The target was an Lrp/AsnC family transcriptional regulator from Myxococcia, or possibly one domain of it: MAQRSYVLAGIEGSPDRADLARLVEQLLAIDDVAFAEPLVGQFDMLITLDTQKPLETVVKRLAEVKPLCNLVPLKANPVPPRERMHRNIEKIPLKP

The starting binder was a nanobody of 112 residues: EVQLVESGGGLVQAGGSLRLSCVASGITVKDSNLAWYRQPPGNERDWVATIFESIPVYADSVKGRFTVSRDNAKNTLYLQMNSLEPEDTATYYCWDFFSNIWGQGTLVTVSS

A model of the two together, with the target as the first chain:
Amino acid sequence: MAQRSYVLAGIEGSPDRADLARLVEQLLAIDDVAFAEPLVGQFDMLITLDTQKPLETVVKRLAEVKPLCNLVPLKANPVPPRERMHRNIEKIPLKP
Amino acid sequence: EVQLVESGGGLVQAGGSLRLSCVASGITVKDSNLAWYRQPPGNERDWVATIFESIPVYADSVKGRFTVSRDNAKNTLYLQMNSLEPEDTATYYCWDFFSNIWGQGTLVTVSS
């Protein structure tokens, strides 16, 4: 029902596994957060939101979570699944 | 191709204000996910602020003192910096998430 939104985030410092687990628990305790997944790559955490609140409100709340940094809010841009299956045998991929 | 050009840096006294500009080409600032970063001398780049769909978010260290905004007609991202402190001394960069392109940076020096 709610529009799907995400926040990519970095984590300051070098958290060990226990620190990461605690951070994930902290994020999941926020009502608007559906999932929080540590990542390997340019960003350290993918936070999936499920909320009826304005995105700005939730993003401001996430910015208060101490080790999070490099926040990049995103919104889903759904693509019908059928188009991916139809693909592009000879030419063209669909454009984003 | 995407290009980002920062300007507006300079020397300013503690407590002062400065406005940085980032002029973009190759992207439309209105539709972009853009950020300001800064690199203090001898340190790594630190995140300052992000703006996406008119939603700004700030690092704790600048919250309440810095404001990110944009002028869609000029395709320009701004960073208004108030109540500057010597710890704000850094080269400031703008960054576009989707293209992963950085500007060349503009130096801000805050003297006590």
């Amino acid at each position: 029902m709610a529009q799907r939104s995400y926040v990519l985030a970095g984590i300051e410092g070098s958290p060990d596994r226990a620190d990461l687990a605690r951070l994930v628990e902290q994020l999941l305790a926020i009502d608007d957060v559906a999932f929080a997944e540590p990542l390997v790559g340019q960003f350290d955490m993918l936070i999936t939101l499920d909320t009826q609140k304005p995105l700005e409100t939730v993003v401001k709340r996430l910015a208060e979570v101490k080790p999070l940094c490099n926040l990049v809010p995103l919104k889903a841009n759904p693509v019908p699944p059928r188009e991916r299956m139809h693909r592009n045998i000879e030419k063209i991929p669909l454009k984003p | 191709e995407v290009q980002l050009v920062e300007s507006g840096g300079g020397l300013v006294q503690a407590g002062g204000s400065l406005r940085l500009s980032c002029v973009a080409s190759g992207i439309t600032v209105k539709d972009s996910n853009l950020a300001w970063y800064r690199q203090p001398p001898g340190n790594e780049r630190d995140w300052v602020a992000t703006i996406f769909e008119s939603i700004p978010v700030y690092a704790d260290s600048v919250k309440g003192r810095f404001t990110v905004s944009r002028d869609n007609a000029k395709n320009t991202l701004y960073l208004q910096m108030n109540s500057l402190e010597p710890e704000d001394t850094a080269t400031y960069y703008c960054w576009d998430f989707f293209s992963n392109i950085w500007g060349q940076g503009t130096l801000v020096t805050v003297s006590s």

All structures and outcomes described here were predicted by computation, and none came from an experiment. Residues are numbered sequentially along each chain rather than by an antibody scheme.

The site centred on the target's loop and strand from Cys69 to Lys75, together with the helical residues from Leu55 to Glu64 and a patch around Leu8 and Phe43. The binder's CDR2 lay against the strand and helical face, CDR1 reached the strand backbone, and CDR3 covered the patch. Tyr37 and Trp47 of its framework met the loop around the target's Asn70.

## Step 1: positions 50 and 57

The predicted outcome of Thr50→His and Val57→Tyr, both in CDR2, was a large loss of engagement. Thr50 had hydrogen-bonded to the backbone of the target's Leu71, while Val57 had rested on that leucine and the target's Val59. The variant had no reliable pose, perhaps because rings were too bulky for these sites, and it was discarded.

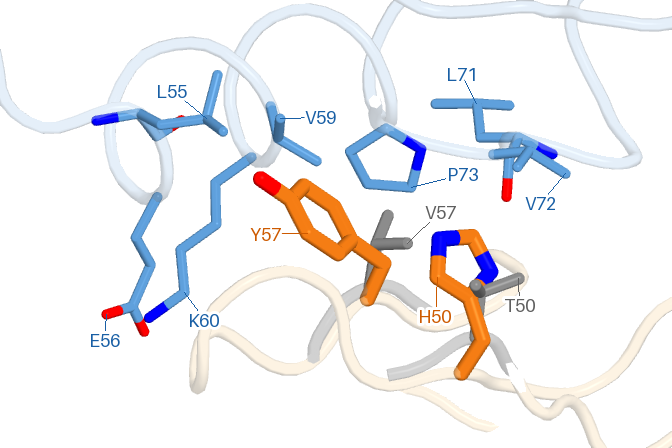
Thr50→His and Val57→Tyr, laid onto the earlier pose near the target's Val59 and Leu71, with old side chains gray, new ones orange and target residues blue. Only one of the repeated predictions is pictured each time, with dashes for its possible hydrogen bonds; the text counts only contacts that most of the models share.

## Step 2: positions 58 and 95

With Tyr58→Phe in CDR2 and Trp95→Tyr in CDR3, the modelled hold on the target loosened greatly. Tyr58 had only brushed the target's Ala63, and Trp95 its Gln42, Phe43 and Val72. Both substitutions kept an aromatic ring, yet the complex could no longer be placed with confidence, which such faint contacts did not explain.

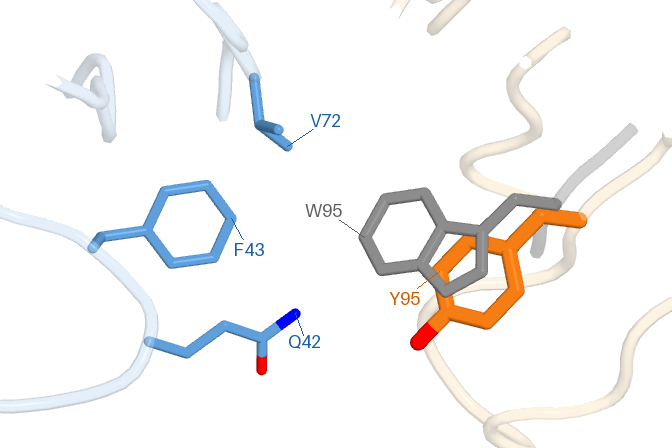
Trp95→Tyr beside the target's Gln42, Phe43 and Val72.

## Step 3: positions 56 and 57

The CDR2 pair Pro56→Arg and Val57→Trp fell far below the best design so far in predicted binding. Pro56 had grazed the target's Glu56, which might have welcomed an arginine, but no dependable pose emerged. As in step 1, a large ring had replaced the valine against the target's Val59 and Leu71, suggesting crowding there.

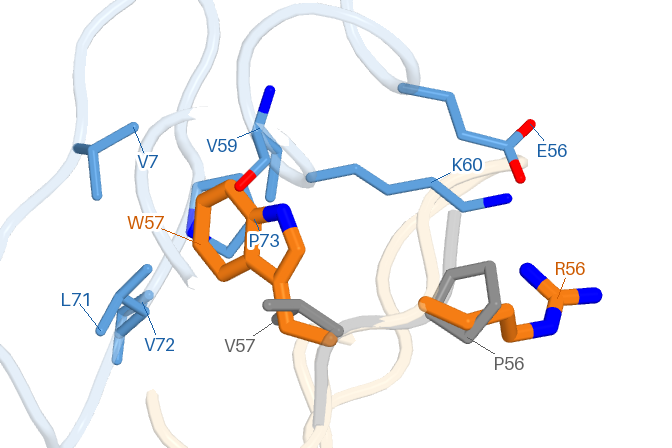
Pro56→Arg and Val57→Trp, laid onto the earlier pose near the target's Glu56, Val59 and Leu71.

## Step 4: positions 52 and 58

The verdict on Phe52→Leu and Tyr58→Phe, both in CDR2, was sharply reduced predicted binding. Phe52 had lain against the target's Pro73 and Leu74, and leucine lacks the flat face that stacks well on proline. The pose became uncertain, but it had also done so with Phe58 in step 2, so either substitution could have been responsible.

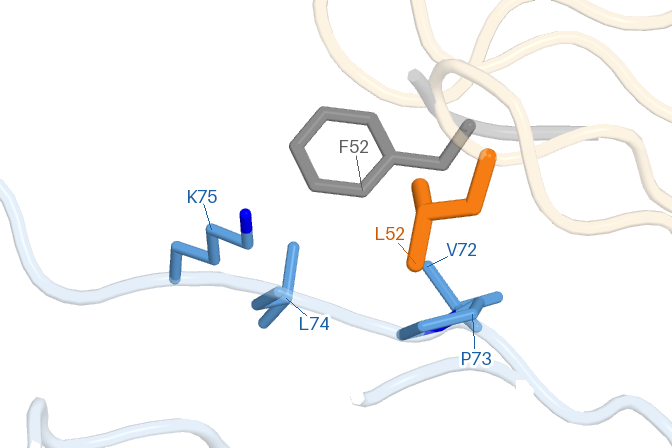
Phe52→Leu, laid onto the earlier pose beside the target's Pro73 and Leu74.

## Step 5: positions 29 and 33

For Val29→Ile and Asn33→Ser in CDR1, the computed outcome was improved engagement, and both were carried forward. Position 29 made no lasting target contact in either form, and the shorter serine kept the hydrogen bond to the backbone of the target's Pro73. Elsewhere, the binder's Phe52 reached the target's Leu55 and its Trp95 settled onto Val72, although its Tyr37 lost a hydrogen bond to Asn70. The gain may have come from this reseating.

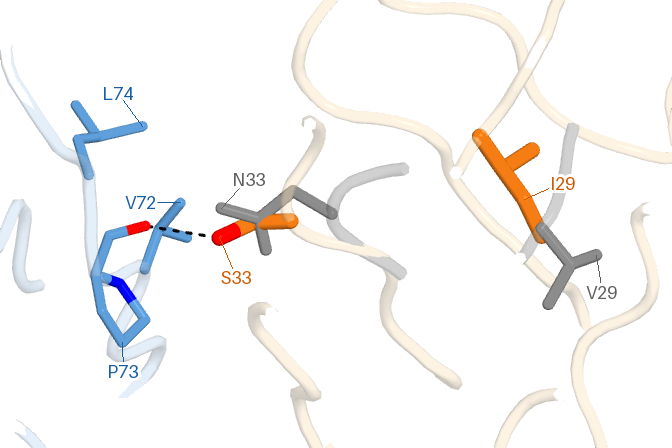
Val29→Ile and Asn33→Ser, with the target's Val72, Pro73 and Leu74.

## Step 6: positions 95 and 97

With Trp95→Asn and Phe97→Gly in CDR3, the predicted hold weakened severely. Trp95 had covered the target's Val72, and Phe97 its Leu8, Val72 and Leu74. A small amide and a glycine could bury little of this hydrophobic patch, which probably explained why no convincing pose remained.

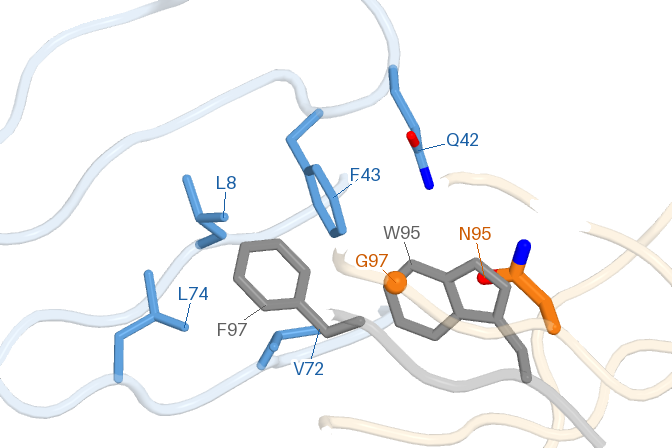
Trp95→Asn and Phe97→Gly at the target's Leu8, Phe43, Val72 and Leu74.

## Step 7: positions 50 and 55

Thr50→Ser with Ile55→Asn, both in CDR2, was predicted to underperform the best design so far by a wide margin, and gave no reliable pose. Serine retained a hydroxyl that might have bonded to the target's Leu71 backbone, as Thr50 had. Asparagine was the likelier liability, placing a polar group where Ile55 had nestled against the target's Leu55, Glu56 and Val59.

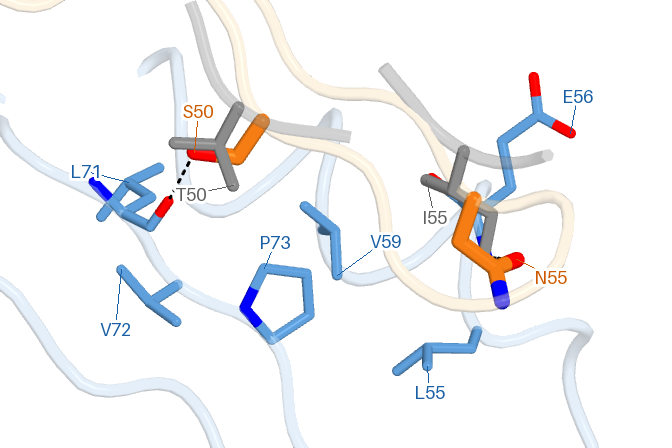
Thr50→Ser and Ile55→Asn near the target's Leu55, Val59 and Leu71.

## Step 8: positions 53 and 97

The modelled verdict on Glu53→Tyr in CDR2 and Phe97→Val in CDR3 was much poorer binding. Tyrosine could not reproduce the salt bridge from Glu53 to the target's Lys75, and valine was probably too short to span the target's Leu8, Val72 and Leu74. With no trustworthy pose, the two effects could not be separated.

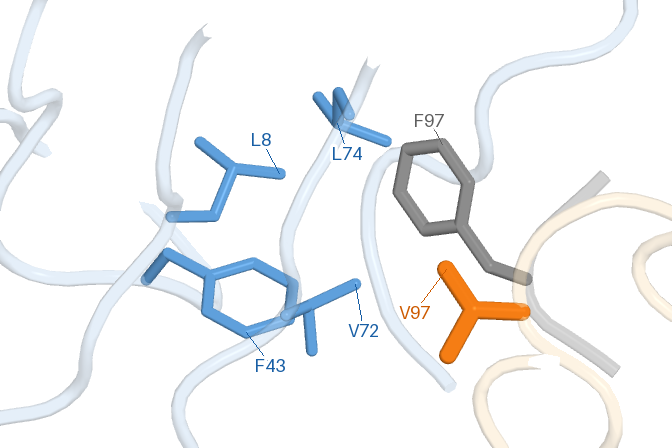
Phe97→Val beside the target's Leu8, Phe43, Val72 and Leu74.

## Step 9: position 33

The predicted outcome of Ser33→Asn alone was a loss of engagement, so serine stayed. Either residue hydrogen-bonded to the backbone of the target's Pro73, but with asparagine the binder's Trp95 no longer pressed on the target's Val72. In this background, the smaller side chain seemed to allow a closer fit.

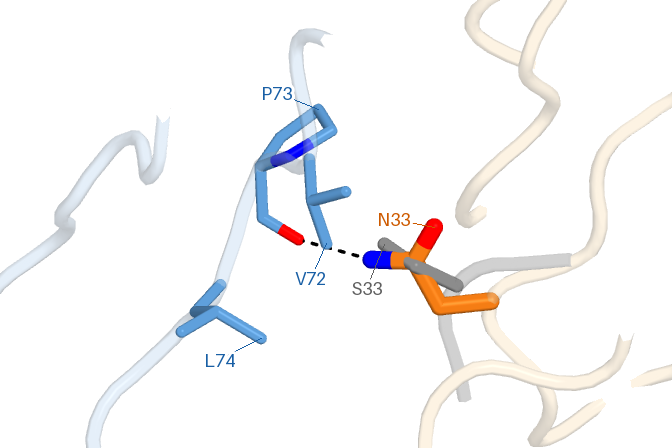
Ser33→Asn beside the target's Val72, Pro73 and Leu74.

## Step 10: positions 33 and 56

With Ser33→Asn and Pro56→Leu, the computed hold tightened, and both were kept. Asn33 preserved the bond to the target's Pro73, while Leu56 formed a backbone hydrogen bond to the target's Glu56, plausibly using the amide hydrogen that proline lacks. The binder's Tyr37 regained its bond to the target's Asn70 and its Ile55 reached Pro73, while its Phe52 left Leu55 and Lys75. Since Asn33 alone had been unfavorable, the comparison with step 9 credited Leu56.

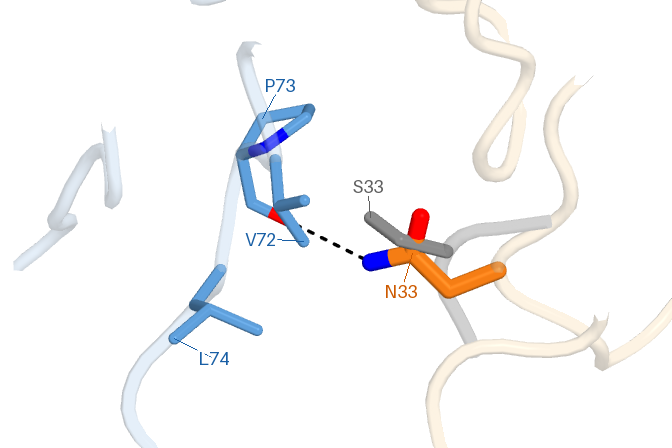
Ser33→Asn with the target's strand residues Val72, Pro73 and Leu74.

## Step 11: positions 55 and 100

Ile55→Val in CDR2 with Asn100→Asp in CDR3 trailed the best design so far badly in predicted binding, leaving the pose unresolved. Ile55 had fitted among the target's Leu55, Glu56, Val59 and Pro73, a space that valine may have underfilled. Asn100 had only skimmed the target's Gln42, but the added negative charge could also have mattered.

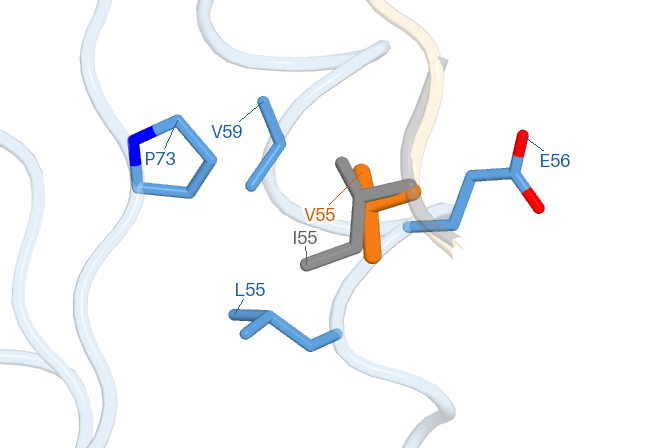
Ile55→Val, laid onto the earlier pose among the target's Leu55, Glu56, Val59 and Pro73.

## Step 12: positions 33 and 57

The verdict on Asn33→Ser and Val57→Thr was a steep fall in predicted binding, without a credible pose. Serine had previously maintained the bond to the target's Pro73, so suspicion fell on threonine. Although shaped like valine, it brought a hydroxyl to the hydrophobic surface of the target's Val59 and Leu71.

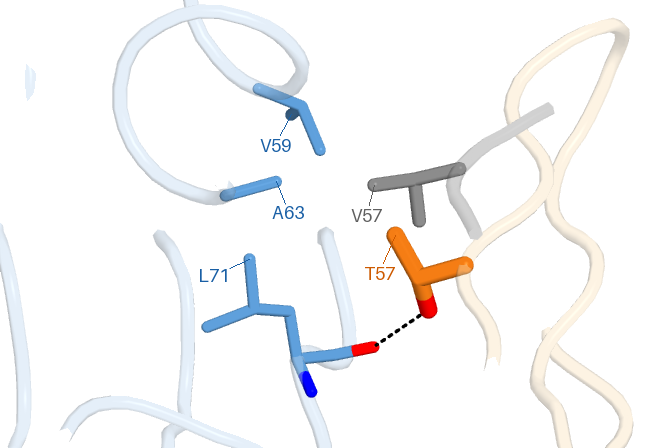
Val57→Thr near the target's Val59, Ala63 and Leu71.

## Step 13: position 52

The modelled outcome of Phe52→Pro alone was a large loss of engagement, and the binder could not be reliably placed. The substitution removed the ring resting on the target's Pro73 and also constrained the CDR2 backbone. Either effect could have explained the result.

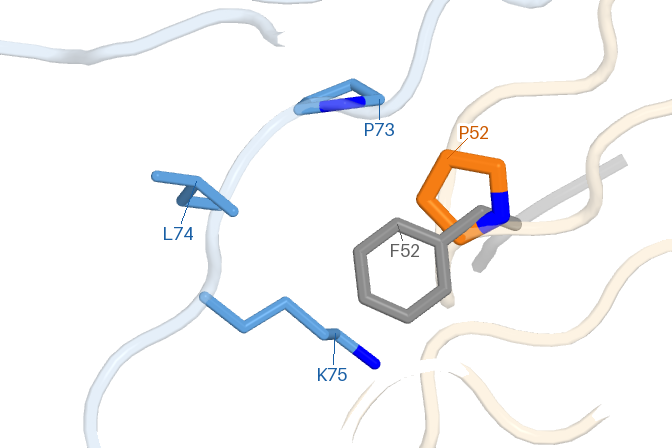
Phe52→Pro beside the target's Pro73, Leu74 and Lys75.

## Step 14: positions 30 and 57

With Lys30→Ser in CDR1 and Val57→Thr, the predicted hold slackened markedly, although a pose survived. Position 30 had no stable target contact before or after. Thr57 still touched the target's Leu71 and hydrogen-bonded to its backbone, but left Val59. The binder's Trp47 lost the target's Leu71 and its Phe97 lost Phe43, while its Phe52 gained Lys75. The new hydrogen bond apparently did not repay the lost hydrophobic packing.

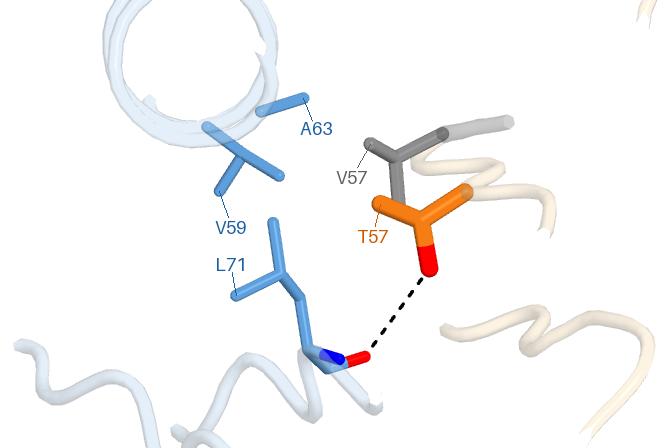
Val57→Thr with the target's Val59, Ala63 and Leu71.

## Step 15: positions 58 and 98

Tyr58→Val in CDR2 with Phe98→Glu in CDR3 outperformed the best design so far in predicted binding, and both were retained. Val58, like tyrosine, just brushed the target's Ala63, and neither residue at 98 made steady contact. However, the binder's Val57 now leaned on the target's Lys60, and its framework Lys63 formed a salt bridge with the target's Glu64. The benefit seemed indirect and could not be assigned to one substitution.

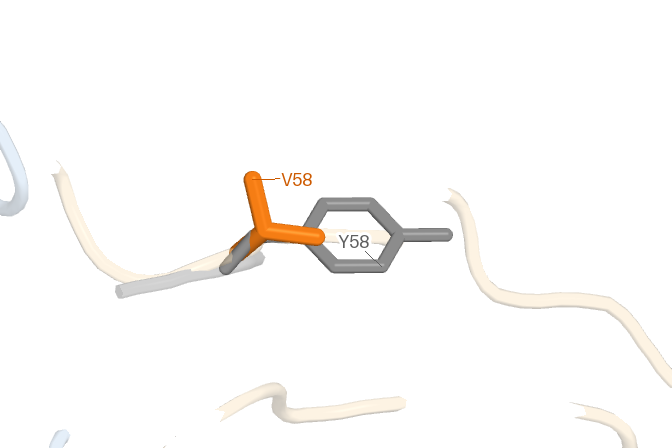
Tyr58→Val, with no target residue close enough to be drawn.

## Step 16: position 56

The computed verdict on Leu56→Lys was improved binding, and lysine was kept. The backbone hydrogen bond to the target's Glu56 persisted, and no new contact accounted for the gain. A positive charge near that glutamate may have helped, though no salt bridge was seen. Arginine's poor showing in step 3 may therefore have reflected the accompanying Trp57.

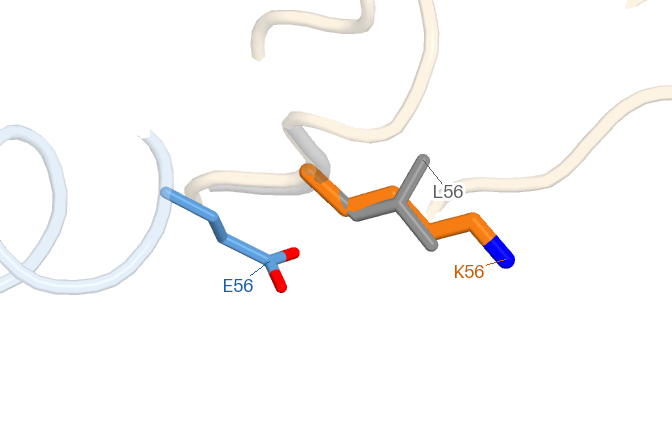
Leu56→Lys beside the target's Glu56.

## What the target asked of a binder

The best design overall carried Val29→Ile, Pro56→Lys, Tyr58→Val and Phe98→Glu, with position 33 back at asparagine. It had a confidently modelled interface and was predicted to bind far better than the start.

Its sequence was: EVQLVESGGGLVQAGGSLRLSCVASGITIKDSNLAWYRQPPGNERDWVATIFESIKVVADSVKGRFTVSRDNAKNTLYLQMNSLEPEDTATYYCWDFESNIWGQGTLVTVSS

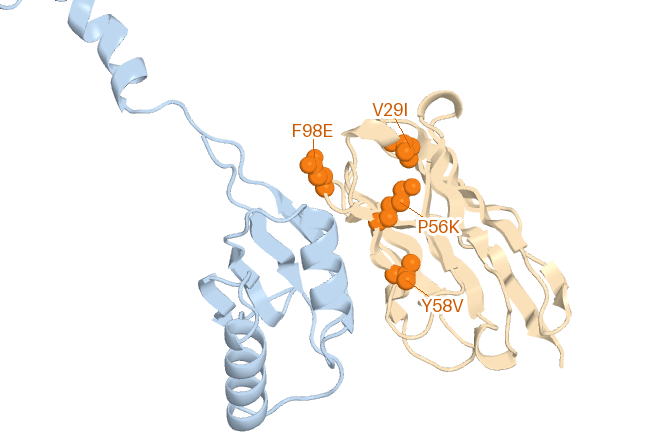
The whole final complex, with the target pale blue, the binder pale orange and side chains that differ from the start as orange spheres.

The predictions favored a preserved hydrophobic core, though most evidence came from paired substitutions. In the binder, this meant aromatic Trp95 and Phe97 over the target's patch around Val72, Phe52 on the target's Pro73, and aliphatic Ile55 and Val57 against its helical face. Framework Tyr37 and Trp47, never varied, held the loop around the target's Asn70.

Around this core, the predictions favored small polar binder residues that bonded to the target's backbone: threonine at 50, and asparagine or serine at 33, depending on context. Position 56 did best as lysine, with its backbone bonded to the target's Glu56. The binder's Glu53 and Lys63 supplied complementary charges for the target's Lys75 and Glu64.

The changes to avoid, as far as the models showed, were bulky or polar residues at binder position 57, smaller residues at 55, 95 or 97, loss of the ring at 52, and possibly phenylalanine at 58. The predicted gains came instead from positions at the margins of the interface.